Redesigning a minibinder against a Helicobacter tetratricopeptide repeat protein

An arginine on one helix of the target, a tetratricopeptide repeat protein from Helicobacter, is met by a cluster of acidic side chains from an 84-residue helical minibinder. Around it the target offers leucines, a glutamine and, farther along, a patch of tyrosines and histidines. All structures and outcomes described here are computed, with effects on binding inferred from models of the complex rather than measured.

Target sequence: MGEFLKVSSRMVLLALLCLSGVYANEKADRYLRVGLEAYKHKNYLRALRNFQEAAKLGDARASYNLGLMYKKGEGVSKKNYLRALQYFHKAGDLGDTRGYYNLAVMYKYGTGVARDARMAHHYFQKACDLDRQDGCRDVEGSEPYQDQKMGSAKKSSGWFQSIFQED

Starting binder sequence: DEAARALARYLRDPENAERLIRAMERVYLSGNARAKERLNELLDAALDIQEEMDEDDEDDDDESSESSNAIAESILSELESEAD

The binder uses mainly its second and third helices. The second lies across target Leu82, Leu85 and Val113 and reaches His89, Tyr107 and Tyr123. The third runs past target Gln86 and brings Asp44, Asp48 and Glu51 to the arginine, Arg83. Each round alters the best design so far, called the reference, and is compared with it.

The first round changes binder Glu25 to Lys. This glutamate, on the second helix, hydrogen bonds to target Tyr107 and lies against both that ring and Met119. The substitution is predicted to impair binding severely, and the variant cannot be placed reliably on the target. A carboxylate accepts a hydrogen bond from a tyrosine hydroxyl, whereas a charged lysine can only donate, so the loss of an acceptor is a likely cause. The starting design remains the reference.

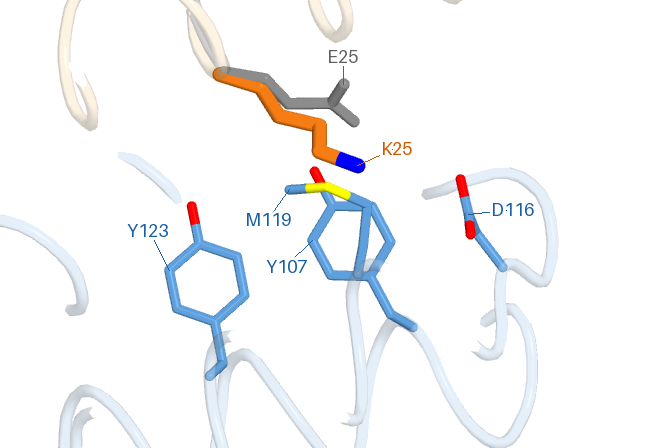
Glu25 to Lys, overlaid on the earlier pose near Tyr107, Asp116, Met119 and Tyr123, with the old side chain gray, the new one orange and target residues blue. In every panel, a dashed line is a polar contact in that particular model; a bond that most other predictions lack is treated as absent in the text.

The second round changes Asp48 to Glu on the binder's third helix, where the aspartate forms a salt bridge with target Arg83. Predicted binding is sharply reduced, and the substitution is dropped. The model offers no dependable complex to inspect. Because the charge is the same, geometry is the probable explanation: an extra methylene may carry the carboxylate too far to share the arginine with its acidic neighbours.

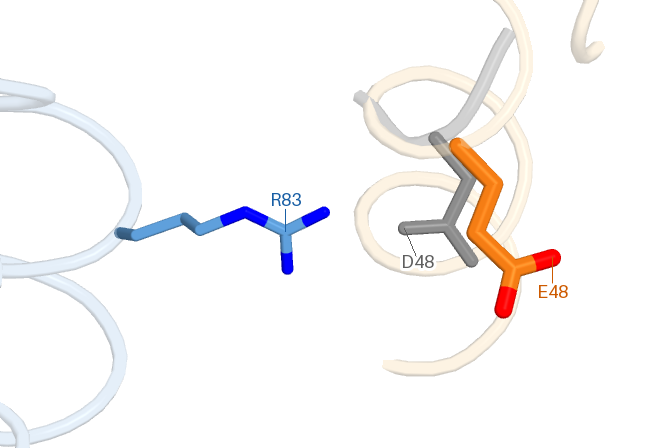
Asp48 to Glu, overlaid on the earlier pose beside target Arg83.

The third round returns to the binder's contact with target Tyr107 and Met119, changing Glu25 to His. This variant is predicted to bind far worse, with no trustworthy placement, and Glu25 stays. Histidine can accept a hydrogen bond, but it is a rigid, usually neutral ring. Taken with the lysine result, this suggests that the site calls for the charge and reach of glutamate, and that polarity alone is insufficient.

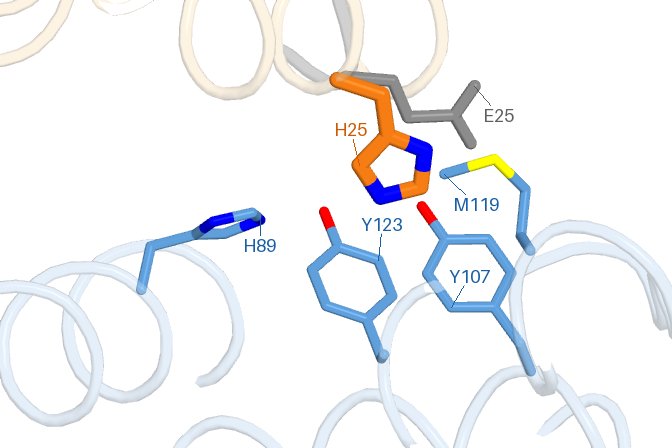
Glu25 to His, overlaid on the earlier pose among target His89, Tyr107, Met119 and Tyr123.

The fourth round combines Leu29 to Gln with Ser67 to Glu. Binder Leu29, on the second helix, rests against target Tyr123 and Lys126, while Ser67, on the fourth, has no lasting contact with the target. The pair is predicted to improve binding, and both substitutions enter the reference.

Gln29 hydrogen bonds to Tyr123, and Glu67 remains out of contact. Binder Glu25 gains hydrogen bonds to His89 and Tyr123 and packs against the latter. Meanwhile, binder Met24 leaves Leu85, and Asn40 loses a backbone hydrogen bond with Gln86. A richer polar network around Tyr123 could account for the gain, although neither substitution is tested alone and the credit cannot be assigned.

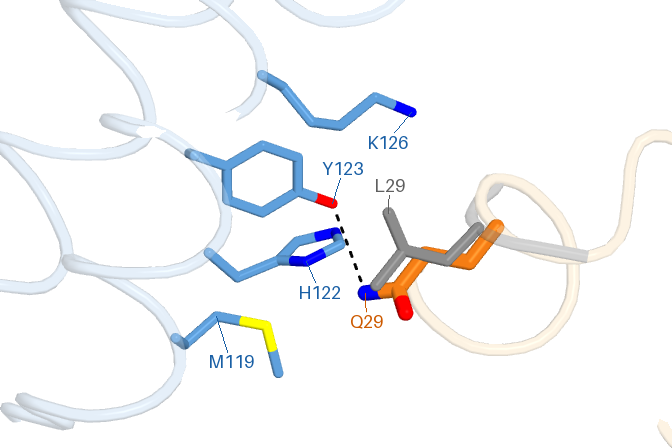
Leu29 to Gln, with target Met119, His122, Tyr123 and Lys126.

The fifth round changes Glu18 to Leu and Ile21 to Trp, both on the second helix. Binder Glu18 only grazes target Ala114, while Ile21 sits against Leu82, Leu85 and Val113. Together they are predicted to weaken binding greatly, and neither is kept. No convincing complex emerges. The bulky indole may not fit where isoleucine did, but a contribution from Leu18 cannot be excluded.

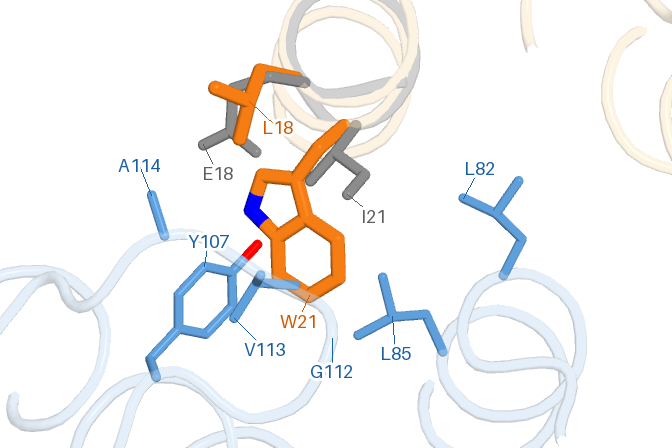
Ile21 to Trp and Glu18 to Leu, overlaid on the earlier pose near target Leu82, Leu85, Val113 and Ala114.

The sixth round changes Ile21 to Val, at the same hydrophobic contact with target Leu82, Leu85 and Val113. Predicted binding is improved, and the variant becomes the reference. Val21 keeps only the contact with Val113, but binder Met24 regains its place against Leu85. Removing one carbon may let the helix settle more comfortably against the target. Limited room here would also fit the result with tryptophan.

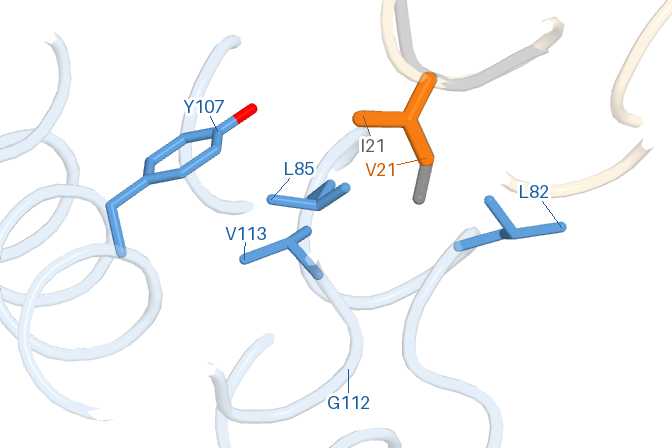
Ile21 to Val, with target Leu82, Leu85, Tyr107 and Val113.

The seventh round changes Gln29 to His. In the current reference, this binder glutamine lies against target His122. The substitution is predicted to diminish binding markedly, so Gln29 is retained. His29 hydrogen bonds to His122 and packs against it and Met119. Binder Glu25 also touches Met119, while Asn40 no longer packs against Gln86. These contacts do not explain so large a decline, and they show that a new hydrogen bond need not mean a better design.

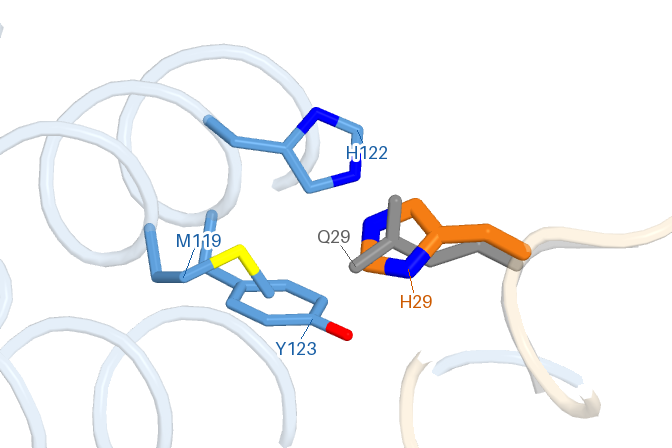
Gln29 to His, with target Met119, His122 and Tyr123.

The eighth round changes Leu47 to Phe on the third helix, where the leucine lies against target Leu82 and Arg83. This is predicted to strengthen binding, and Phe47 joins the reference.

The ring keeps both partners. Binder Asn40 recovers its backbone hydrogen bond with Gln86, though it loses packing there, and Asp44 gains a hydrogen bond to Tyr87. Binder Leu11 and Leu20 lose touch with Leu82. A broad, flat ring probably covers the leucine and the arginine side chain better than the branched residue it replaces.

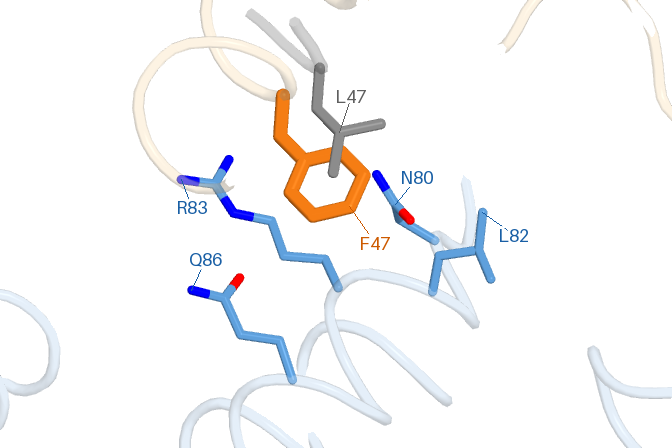
Leu47 to Phe, with target Asn80, Leu82, Arg83 and Gln86.

The ninth round changes Phe47 to Tyr, adding a hydroxyl to the binder ring that rests on target Leu82 and Arg83. The variant is predicted to bind worse and is set aside. Tyr47 still touches Arg83 but trades Leu82 for Asn80. The salt bridge from binder Asp48 to Arg83 disappears, as does the backbone hydrogen bond between Asn40 and Gln86. The hydroxyl may draw the ring toward more polar surroundings, giving up hydrophobic contact and disturbing the arginine.

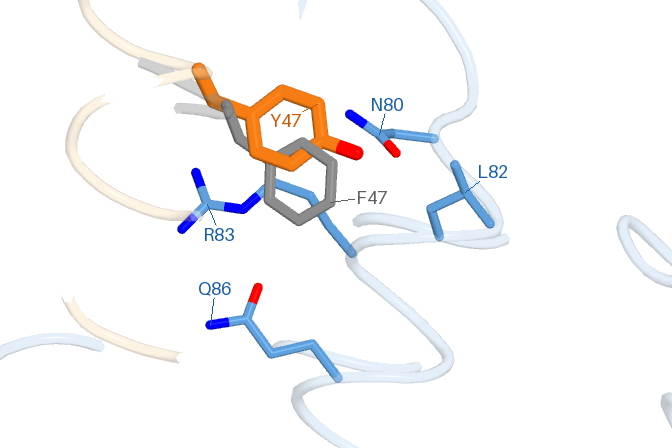
Phe47 to Tyr, with target Asn80, Leu82, Arg83 and Gln86.

The tenth round changes Asp56 to Glu, at a position on the binder's third helix that makes no persistent contact with the target. Predicted binding is essentially unchanged, and the reference stands. Glu56 is likewise out of contact. The same lengthening that was so costly at position 48 is tolerated here, presumably because there is no partner to align with.

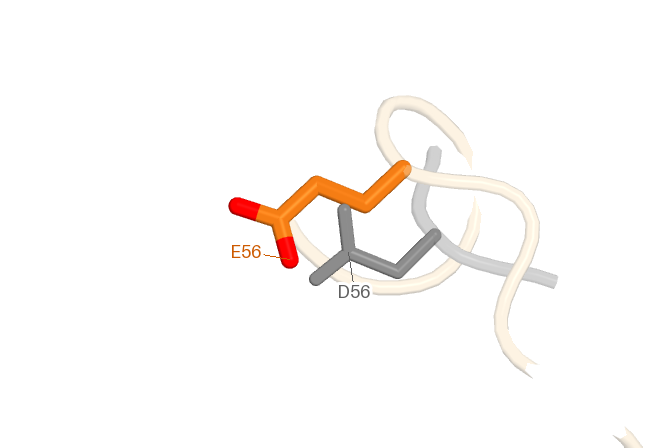
Asp56 to Glu, with no target residue near enough to be drawn.

The eleventh round pairs Ala45 to Pro, on the third helix, with Ser68 to Ala, on the fourth. Neither binder residue engages the target steadily. Predicted binding stays about the same, and the pair is not adopted. The new residues also lie outside the interface, but the Asn40 backbone hydrogen bond with Gln86 and the Asp44 hydrogen bond to Tyr87 are lost. Proline tends to distort helices and may be responsible. In either case those bonds seem dispensable, which favors ring packing as the explanation for the eighth round.

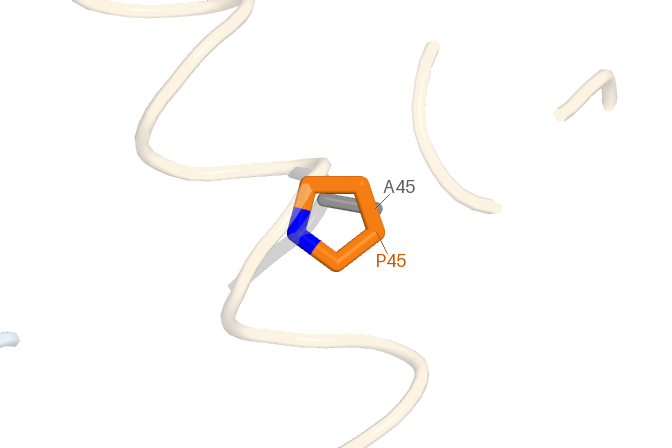
Ala45 to Pro, with no target residue within drawing range.

The twelfth round changes binder Ala35 to Val, another third-helix position without a stable target contact. There is no appreciable change in predicted binding, so Ala35 remains. The valine finds no partner either, and its added hydrophobic surface apparently contributes nothing to the interface.

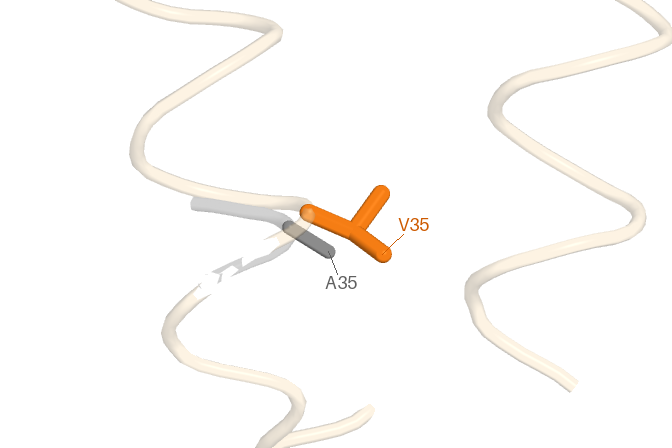
Ala35 to Val, with no target residue close enough to show.

The thirteenth round tries Glu25 to Lys in the present reference, where the binder glutamate hydrogen bonds to target His89, Tyr107 and Tyr123 and packs against both tyrosines. Once again the substitution is predicted to impair binding severely, leaves no reliable pose and is discarded. The gains made elsewhere do not compensate, probably because lysine cannot accept the hydrogen bonds these side chains offer.

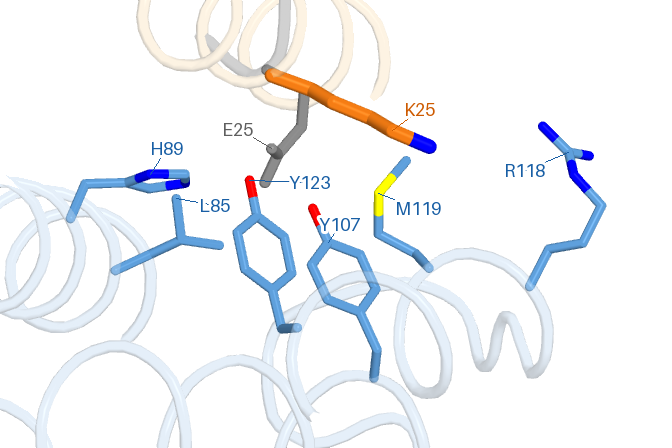
Glu25 to Lys, overlaid on the earlier pose among target His89, Tyr107, Arg118, Met119 and Tyr123.

The fourteenth round combines Tyr28 to Leu with Ala45 to Ser. Binder Tyr28, on the second helix, lies against target His89, whereas Ala45 has no regular partner. Predicted binding is greatly reduced, and the reference is kept. Leu28 still touches His89, Ser45 stays out of contact, and binder Gln29 gains a hydrogen bond to His122. Since position 45 tolerated proline in an earlier pair, suspicion falls on the loss of the aromatic ring, which may suit the flat histidine better than leucine does. The paired change leaves this unproven.

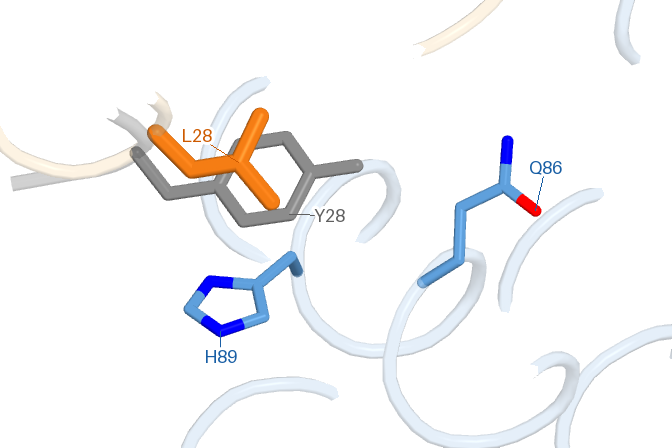
Tyr28 to Leu, with target Gln86 and His89.

The fifteenth round changes Asp44 to Ala and Phe47 to Leu. Binder Asp44 forms a salt bridge with target Arg83 and hydrogen bonds to Gln86 and Tyr87, while Phe47 covers Leu82 and Arg83. The variant is predicted to bind much worse and is rejected, with no credible pose to examine. Returning to leucine undoes an earlier gain, but designs with Leu47 did form modelled complexes. Removal of the Asp44 carboxylate therefore probably adds to the damage, though it is not tested alone.

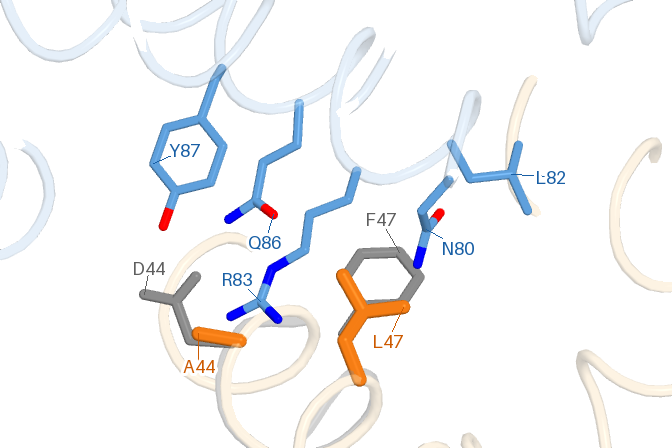
Phe47 to Leu and Asp44 to Ala, overlaid on the earlier pose near target Leu82, Arg83, Gln86 and Tyr87.

The best design overall is the reference established in the eighth round, carrying Ile21 to Val, Leu29 to Gln, Leu47 to Phe and Ser67 to Glu. It is predicted to bind far better than the starting design, and its interface is modelled with confidence.

Final binder sequence: DEAARALARYLRDPENAERLVRAMERVYQSGNARAKERLNELLDAAFDIQEEMDEDDEDDDDESSEESNAIAESILSELESEAD

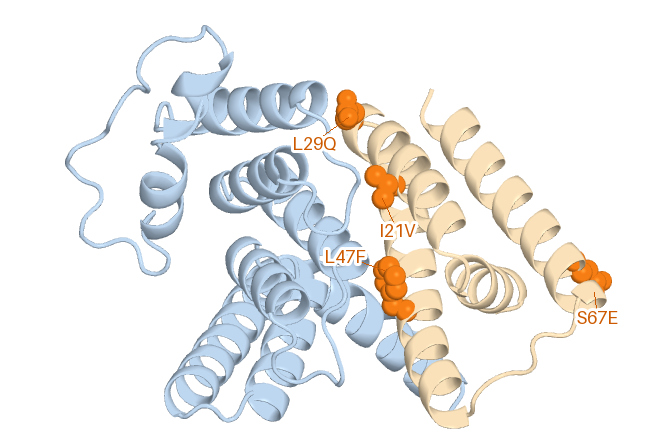
The whole final complex, with the target pale blue, the binder pale orange and side chains that differ from the start shown as orange spheres.

For this target, the predictions favor acidic side chains at two sites. Binder Glu25 serves target His89, Tyr107 and Tyr123, where lysine and histidine are poor replacements. Binder Asp44, Asp48 and Glu51 gather around Arg83, and position 48 needs the short reach of aspartate. The models also hold salt bridges from binder Lys36 to Asp93 and from Asp54 to Lys78, along with contacts from Met24, Asn40 and Leu43 to Gln86, although none of these positions is varied.

Among the packing positions, the predictions favor a small hydrophobic valine at 21 against target Val113, and phenylalanine over leucine or tyrosine at 47 against Leu82 and Arg83. Glutamine is preferred to histidine at 29, beside His122. With less certainty, they favor keeping an aromatic ring at 28 against His89 and avoiding bulk at 21. Substitutions confined to positions outside the interface, such as 35, 45, 56 and 68, bring no predicted benefit.